# Designing a helical minibinder against 7,8-dihydroneopterin aldolase

The target is 7,8-dihydroneopterin aldolase from an Armatimonadota bacterium, an enzyme of folate biosynthesis; the sequence may be one domain of it.

Target: MNTSIDCLQRIEGVVPIHTDRIIIKGMQFYGHHGCTPSERKLGQQIIVDVAMSLDLSRAGESDSLRHTVNYVSVYELVRESVTENQYRLIESLAARIADSILRNFKAVNSVDVEVRKVNPPVGGIVDWVAVQMTRKREDSI

Starting binder: GSERFEEIYREVREVFEDYAEPYIENVKKGRISREQFEKEMNNHLSGFLFAKGPLGKKVRELSEEERKELKDRLLELVKRKAKEQ

The predicted pose of the binder on its target:
Amino acid sequence: MNTSIDCLQRIEGVVPIHTDRIIIKGMQFYGHHGCTPSERKLGQQIIVDVAMSLDLSRAGESDSLRHTVNYVSVYELVRESVTENQYRLIESLAARIADSILRNFKAVNSVDVEVRKVNPPVGGIVDWVAVQMTRKREDSI
Amino acid sequence: GSERFEEIYREVREVFEDYAEPYIENVKKGRISREQFEKEMNNHLSGFLFAKGPLGKKVRELSEEERKELKDRLLELVKRKAKEQ
């Protein structure tokens, strides 16, 4: 095989690998996150979107779950983070979700998380407040 | 209502009054309309039926008629507080 071809293959593999994504949009839960005791006791709807960047080419060729990230497992991780924890800030919730995904699913190179707090008690009329976060894998463990 | 209903009402009232305070203040100041205030209070009260915490569990123990009475009493309470000077 020609050395020039091998070089181009390595360059190609670095650039386009991170454009494939698995997306779970609109995951709806009831959570008790907030800064005040009454908000934490009453709770509110929390909606989470997750987009995970990874290489899906092998899964597409093999048709095998072993070569992808099981999005049912991701859903359960998100559900547990939202419903089994109580944070003051949805920034903290979003960060915990993003970090947990990277820690538990090694194939994921980057994750985008959006957490929406629906109808938050701001004293006025808003549909929701949201935070969006991106976390990228820097080190392997 | 029953003694159980009144106990649940008192517990829900304590939480809901605190939750409603910024809305009450803002309707008094004219920052939101009376109609918007009542709609939002009613929407939040309806959410209790789906809450998974201990307070929501207690509300789900009530009959449908009792839940309606609970909502009506709490809504009337906060409407009355919004009229106080």
């Amino acid at each position: 095989m020609n050395t020039s071809i091998d070089c181009l293959q390595r360059i190609e593999g670095v650039v386009p690998i991170h454009t494939d994504r698995i997306i779970i949009k609109g995951m709806q839960f009831y959570g008790h996150h907030g800064c005040t005791p009454s908000e934490r006791k009453l709770g509110q709807q929390i909606i989470v979107d997750v987009a995970m960047s990874l290489d899906l080419s092998r899964a597409g060729e093999s048709d095998s779950l072993r070569h992808t990230v099981n999005y049912v497992s991701v859903y359960e991780l998100v559900r547990e983070s939202v419903t089994e924890n109580q944070y003051r800030l949805i920034e903290s919730l979003a960060a915990r979700i993003a970090d947990s995904i990277l820690r538990n699913f090694k194939a994921v190179n980057s994750v985008d998380v959006e957490v929406r707090k629906v109808n938050p008690p701001v004293g006025g009329i808003v549909d929701w407040v949201a935070v969006q976060m991106t976390r990228k894998r820097e080190d392997s463990i | 209502g029953s003694e159980r209903f009144e106990e649940i009402y008192r517990e829900v009232r304590e939480v809901f009054e605190d939750y409603a305070e910024p809305y009450i203040e803002n309707v008094k100041k004219g920052r939101i309309s009376r109609e918007q205030f009542e709609k939002e209070m009613n929407n939040h009260l309806s959410g209790f039926l789906f809450a998974k915490g201990p307070l929501g569990k207690k509300v789900r123990e009530l009959s449908e008629e009792e839940r309606k009475e609970l909502k009506d009493r709490l809504l009337e309470l906060v409407k009355r507080k919004a009229k106080e000077q």

The site combines a helix carrying target residues Pro37, Ser38, Lys41 and Leu42, a strand residue, Tyr30, and a loop running from Asn119 to Ile125. In the starting binder, helix 1 lies across both the target helix and the loop: Val15, Asp18 and Tyr19 face the former, while Tyr19, Pro22, Tyr23 and Asn26 reach the latter. Helix 2 adds Gln36, Glu40, His44 and Phe48, and Ala51 follows in a loop.

The structures here are models, and every effect on binding is a prediction read from them, not a laboratory measurement. Each candidate was built on the best design so far.

## Aspartate for Val15, asparagine for Tyr23, valine for Phe50

This candidate put aspartate in place of Val15, asparagine in place of Tyr23 and valine in place of Phe50. It is predicted to bind more weakly, so the starting design stayed the best so far. Val15 had packed against target Ser38, Lys41 and Leu42. Tyr23 had hydrogen-bonded to the backbone of Pro120 and covered Pro121, Gly123 and Gly124, while Phe50 had no steady contact. The new complex was not modelled reliably enough to read its contacts. Losing a greasy side chain and an aromatic ring together probably hurt, but the shares can't be separated.

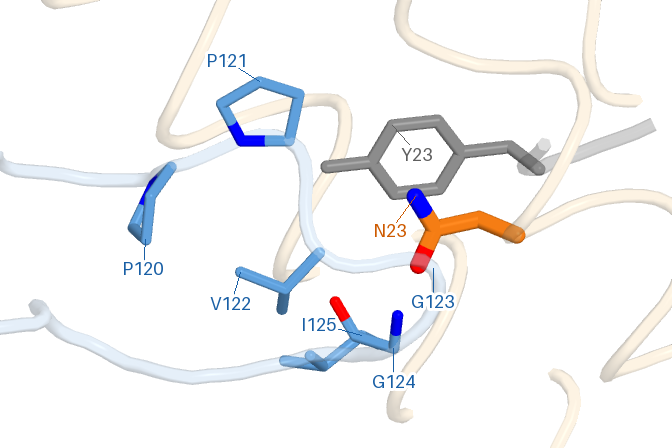
Close-up of asparagine in place of Tyr23, with the old side chain gray, the new one orange and target residues Pro120 to Ile125 blue. Throughout, dashed lines are the polar contacts of just the one model drawn; only those that persist from model to model count as bonds in the text.

## Tyrosine for Phe48

Here tyrosine replaced Phe48 on helix 2. The predicted effect is about neutral, and the edit was not carried forward. Phe48 had rested against target Leu42. No trustworthy pose came out for the tyrosine, but both side chains are aromatic and similar in size, which may be why little changed.

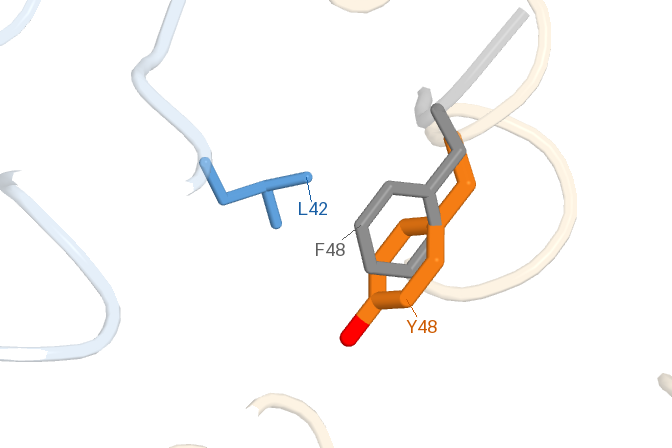
Close-up of tyrosine in place of Phe48, near target Leu42.

## Glutamine for Val15, tryptophan for Tyr19

Two helix 1 neighbors changed: glutamine in place of Val15 and tryptophan in place of Tyr19. The predicted effect is negative, and the best design so far was unchanged. Val15 had sat on Ser38, Lys41 and Leu42 of the target, and Tyr19 on Leu42 and Pro121. The new contacts can't be read with confidence. Glutamine is a polar replacement for a residue beside Leu42, and tryptophan is bulkier than tyrosine; either could be at fault.

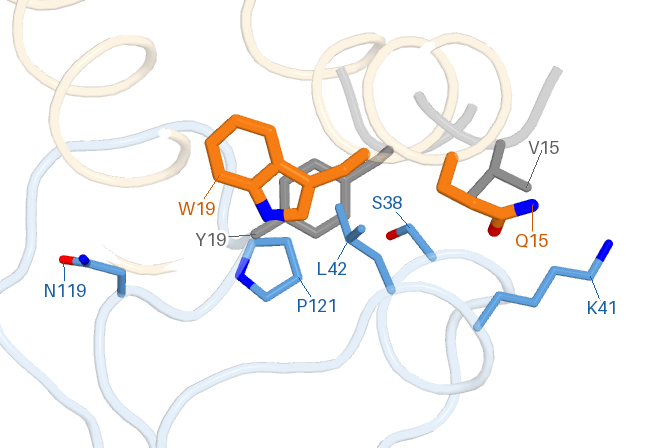
Close-up of glutamine in place of Val15 and tryptophan in place of Tyr19, with target Ser38, Lys41, Leu42, Asn119 and Pro121.

## Histidine for Asp18, leucine for His44, tryptophan for Ala51

This candidate carried histidine in place of Asp18, leucine in place of His44 and tryptophan in place of Ala51. It is predicted to bind more weakly and was dropped. Asp18 had hydrogen-bonded to target Ser38, His44 had done the same with Asn119, and Ala51 had touched Tyr30. The model left the new arrangement uncertain. Leucine cannot hydrogen-bond through its side chain, so that link to Asn119 was necessarily lost, though the other two edits may matter as much.

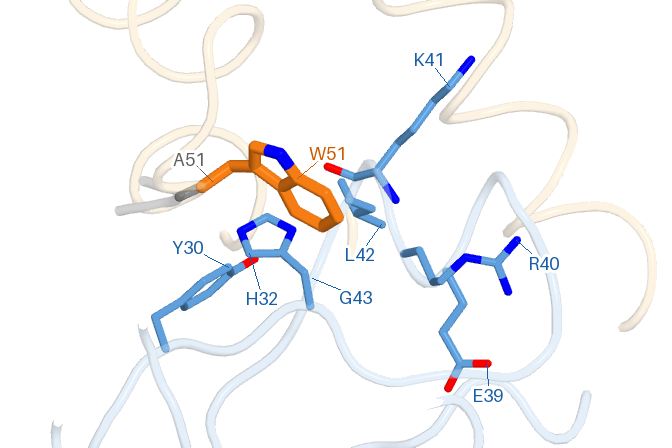
Close-up of tryptophan in place of Ala51, the variant laid onto the earlier design's pose, with target Tyr30, His32, Glu39, Arg40, Lys41, Leu42 and Gly43.

## Aspartate for Val15

Aspartate in place of Val15 was then tried alone. On its own, this edit is predicted to weaken binding, and Val15 was kept. Valine had packed on Ser38, Lys41 and Leu42 of the target; the aspartate complex had no dependable pose. A charged side chain is a poor partner for Leu42, and the nearby Lys41 evidently did not make up for that.

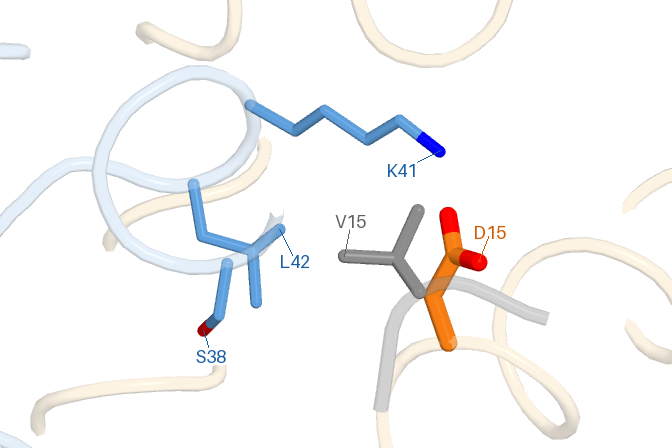
Close-up of aspartate in place of Val15, with target Ser38, Lys41 and Leu42.

## Methionine for Asn26, alanine for Phe50, methionine for Ala51

Methionine replaced both Asn26 and Ala51, and alanine replaced Phe50. Predicted binding was weaker, so the best design so far stood. Asn26 had hydrogen-bonded to the backbone of target Gly123, Ala51 had touched Tyr30, and Phe50 had made no steady contact. The new contacts could not be resolved. Methionine's side chain can't replace asparagine's hydrogen bond, a likely cost, but the edits were not tested separately.

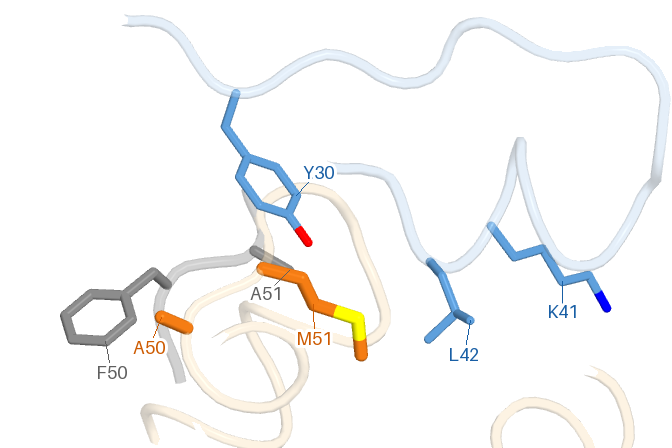
Close-up of methionine in place of Ala51 and alanine in place of Phe50, with target Tyr30, Lys41 and Leu42.

## Isoleucine for Val12

A single edit placed isoleucine where Val12 had been, near the start of helix 1. This candidate is predicted to bind more tightly and became the best design so far. Neither side chain held a steady contact with the target. Elsewhere, Tyr19 gained contact with target Ser38 while Pro22 lost its hold on Gly123. These shifts don't clearly explain the gain; the slightly larger hydrophobic side chain may help indirectly.

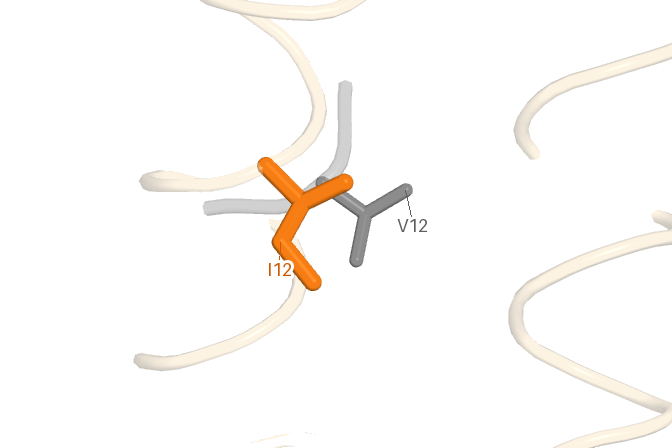
Close-up of isoleucine in place of Val12, with no target residue close enough to be drawn.

## Phenylalanine for Tyr19, isoleucine for Pro22

Phenylalanine took the place of Tyr19 and isoleucine that of Pro22. The prediction barely moved, and neither edit was kept. Tyr19 had touched target Ser38, Glu39, Leu42 and Pro121; phenylalanine kept only Leu42 and Pro121. Isoleucine packed on Gly123, where Pro22 had made only marginal contact, while His44 lost its hydrogen bond to Asn119. Keeping an aromatic ring at 19 may have preserved most of what mattered.

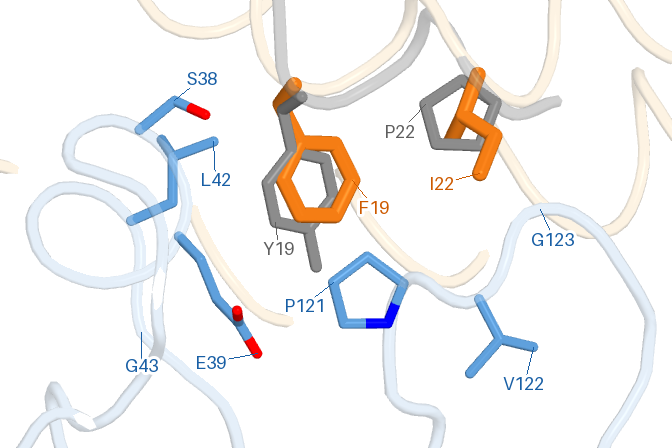
Close-up of phenylalanine in place of Tyr19 and isoleucine in place of Pro22, with target Ser38, Glu39, Leu42, Gly43, Pro121, Val122 and Gly123.

## Arginine for Glu40, histidine for Ala51

Arginine replaced Glu40 and histidine replaced Ala51. The predicted effect is negative, so both were left behind. Glu40 had hydrogen-bonded to target Asn119 and packed on Ile125; arginine touched both residues without the hydrogen bond. Histidine still met Tyr30. His44 swapped its hydrogen bond to Asn119 for one to the backbone of Gly43, and Tyr19 lost Ser38 and Glu39. The lost hydrogen bonds to Asn119 are a plausible cause, though not one that can be pinned to either edit.

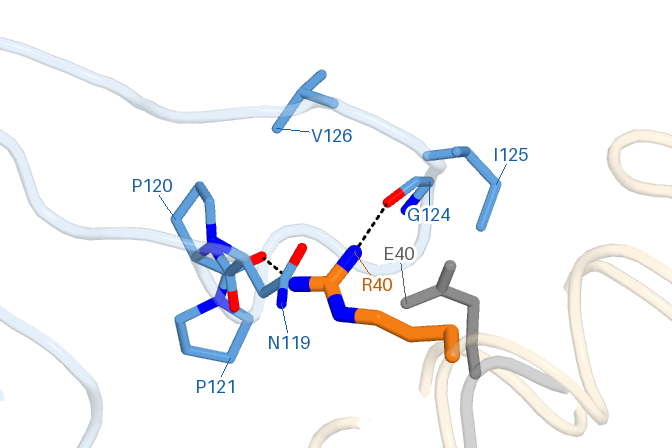
Close-up of arginine in place of Glu40, with target Asn119, Pro120, Pro121, Gly124, Ile125 and Val126.

## Methionine for Phe16, isoleucine for Gly47, methionine for Ala51

This candidate combined methionine in place of Phe16, isoleucine in place of Gly47 and methionine in place of Ala51. It is predicted to bind more weakly, leaving the best design so far in place. Position 16 stayed at the margin of target Leu42, and position 47 lost a slight contact with Tyr30. Methionine at 51 touched Leu42 as well as Tyr30, and Pro22 regained Gly123. The contacts, if anything richer, don't account for the decline.

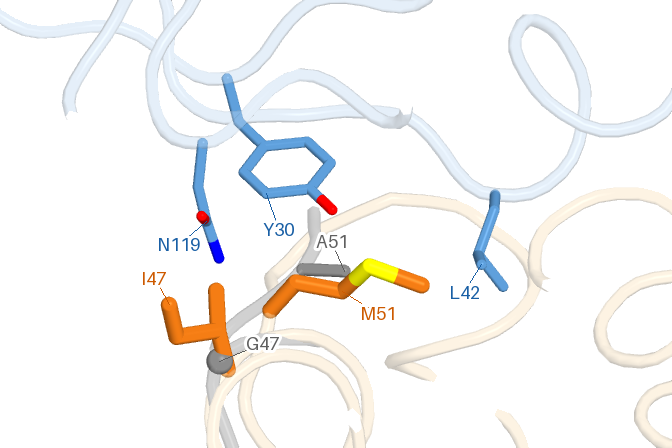
Close-up of methionine in place of Ala51 and isoleucine in place of Gly47, the old binder laid onto the new pose, with target Tyr30, Leu42 and Asn119.

## Valine for Tyr19

Valine in place of Tyr19 was tested by itself. Predicted binding weakened, and Tyr19 stayed. The tyrosine had spanned target Ser38, Glu39, Leu42 and Pro121; valine reached only Ser38 and Leu42. His44 picked up Pro121 but lost its hydrogen bond to Asn119. Valine is probably too small to fill the space of an aromatic ring.

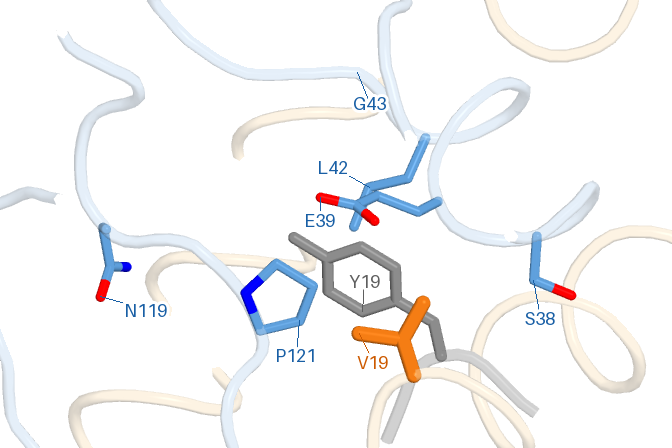
Close-up of valine in place of Tyr19, with target Ser38, Glu39, Leu42, Gly43, Asn119 and Pro121.

## Leucine for Tyr23, leucine for Ile32, tyrosine for Phe48

Leucine replaced Tyr23 and Ile32, and tyrosine replaced Phe48. This candidate is predicted to bind far more weakly, and nothing was carried forward. Tyr23 had combined a hydrogen bond to the backbone of target Pro120 with packing on Pro121, Gly123 and Gly124. Ile32 had only grazed the two glycines, and Phe48 had met Leu42. The new pose was too uncertain to read. Leucine offers neither a ring nor a hydroxyl, so the loss of Tyr23 is the leading suspect, not a proven cause.

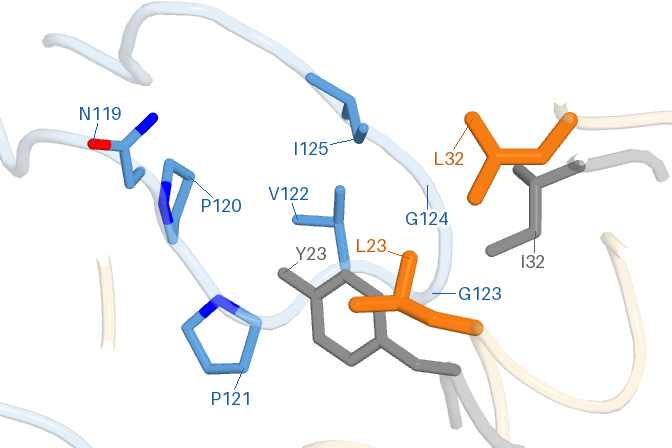
Close-up of leucine in place of Tyr23 and Ile32, with target Asn119 to Ile125.

## Aspartate for Leu55

One edit on helix 3 put aspartate in place of Leu55. The predicted effect is positive, making this the best design so far. Leu55 had made only slight contact with target Lys41 and Leu42, and aspartate showed no steady contact in this model. Glu40 also lost its hydrogen bond to Asn119. The contacts therefore don't explain the gain, though a negative charge in the neighborhood of Lys41 is a reasonable guess.

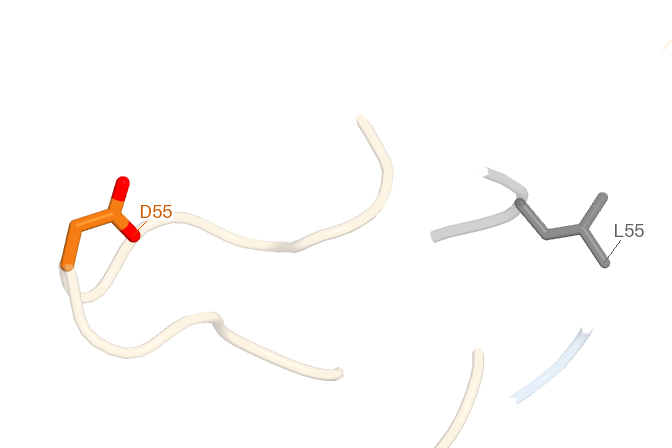
Close-up of aspartate in place of Leu55, the old binder laid onto the new pose, with no target residue close enough to be drawn.

## Tyrosine for Val15, tyrosine for His44

Tyrosine replaced both Val15 and His44. The pair is predicted to bind more tightly and was carried forward. Val15 had covered target Ser38, Lys41 and Leu42; Tyr15 covered Pro37, Lys41 and Leu42. Tyr44 kept His44's contact with Asn119 and added Leu42. Asp18 shifted from Ser38's side chain to its backbone and met Pro37, while Tyr19 exchanged Ser38 for Asn119. Larger aromatic surfaces around Leu42 probably helped, with the credit shared.

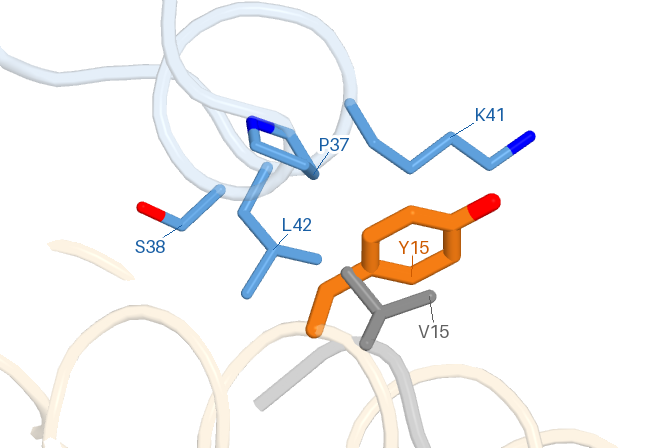
Close-up of tyrosine in place of Val15, with target Pro37, Ser38, Lys41 and Leu42.

## Glutamate for Asp18, alanine for Phe50, serine for Ala51

Glutamate replaced Asp18, alanine replaced Phe50 and serine replaced Ala51. Together they are predicted to improve binding, and the candidate became the best design so far. Asp18 had packed on target Pro37 and hydrogen-bonded to the backbone of Ser38; Glu18 kept both and added a hydrogen bond to Ser38's side chain. Position 50 stayed out of contact, Ser51 packed on Tyr30 where Ala51 no longer had, and Tyr44 gained a hydrogen bond to the backbone of Gly43. Glutamate's longer reach may have contributed.

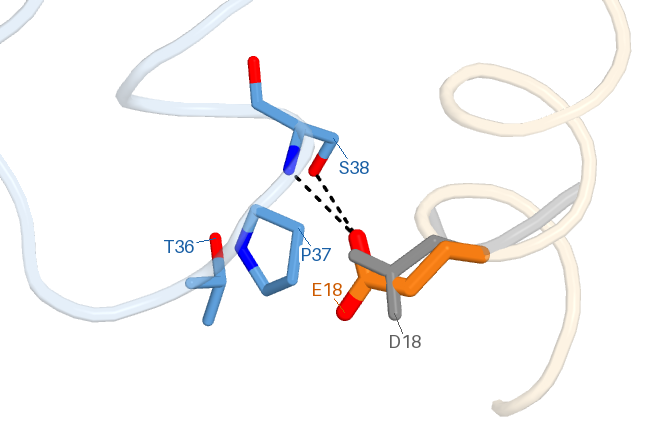
Close-up of glutamate in place of Asp18, with target Thr36, Pro37 and Ser38.

## Serine for Gly53, phenylalanine for Leu70

Serine went in for Gly53 and phenylalanine for Leu70. The outcome is a predicted gain, and both edits were kept. Gly53 had made marginal contact with target His32, whereas Ser53 packed on Tyr30. Position 70, on helix 4, had no steady contact before or after. Serine's added side chain offers a simple explanation, but phenylalanine's part is unknown.

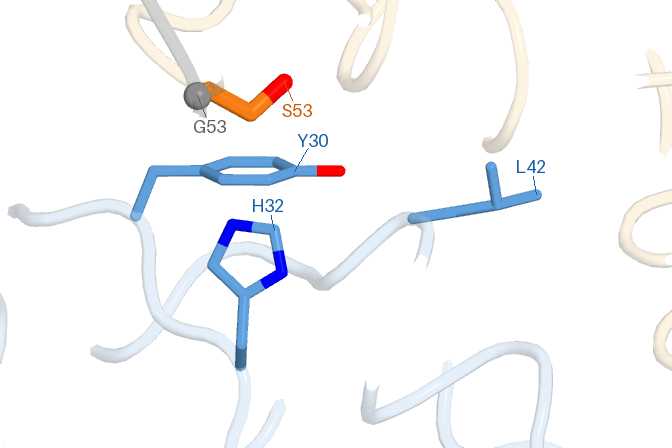
Close-up of serine in place of Gly53, with target Tyr30, His32 and Leu42.

## The best design overall

That last candidate finished as the overall best, predicted to bind far more tightly than the starting binder. In its final model, Asp55 forms a salt bridge with target Lys41, and Ile12 packs on Leu42.

Final binder: GSERFEEIYREIREYFEEYAEPYIENVKKGRISREQFEKEMNNYLSGFLASKSPDGKKVRELSEEERKEFKDRLLELVKRKAKEQ

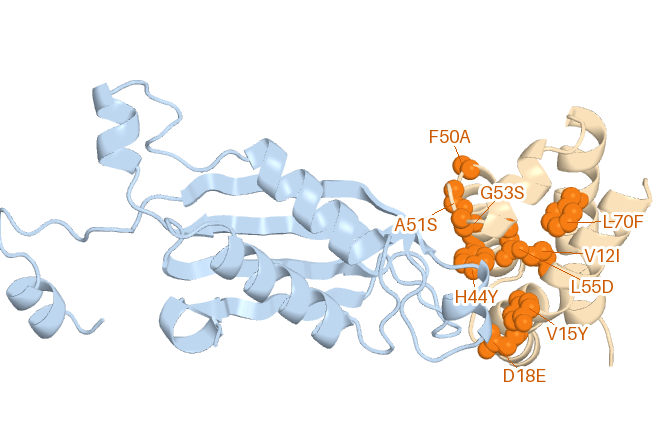
The whole final complex, target pale blue and binder pale orange, with side chains that differ from the start shown as orange spheres.

## What this target wants from a binder

The predictions favor a helix 1 that covers both target Leu42 and the Pro120 to Gly124 loop. Position 15 wants a hydrophobic or aromatic side chain: aspartate alone was unfavorable, glutamine failed in company, and tyrosine succeeded alongside another edit. Position 19 wants an aromatic ring of moderate size; valine was too little, phenylalanine roughly held level, and tryptophan is doubtful. Tyr23 is best kept, since both candidates that replaced it fell, though never on that edit alone.

Around these, the predictions favor an acidic side chain at 18 facing Ser38, asparagine at 26 for the backbone of Gly123, and tyrosine at 44 beside Leu42 and Asn119. All three rest on combined edits. An aromatic residue suits position 48, and isoleucine at 12 is supported by a test of its own.

Near Tyr30, small serines at 51 and 53 appeared in improved candidates, while tryptophan, methionine and histidine at 51 appeared only in weaker ones. Aspartate at 55 is favored on its own evidence and suits Lys41. What to avoid is a charge at 15, a small aliphatic residue at 19, and, more tentatively, arginine at 40 or bulk at 51.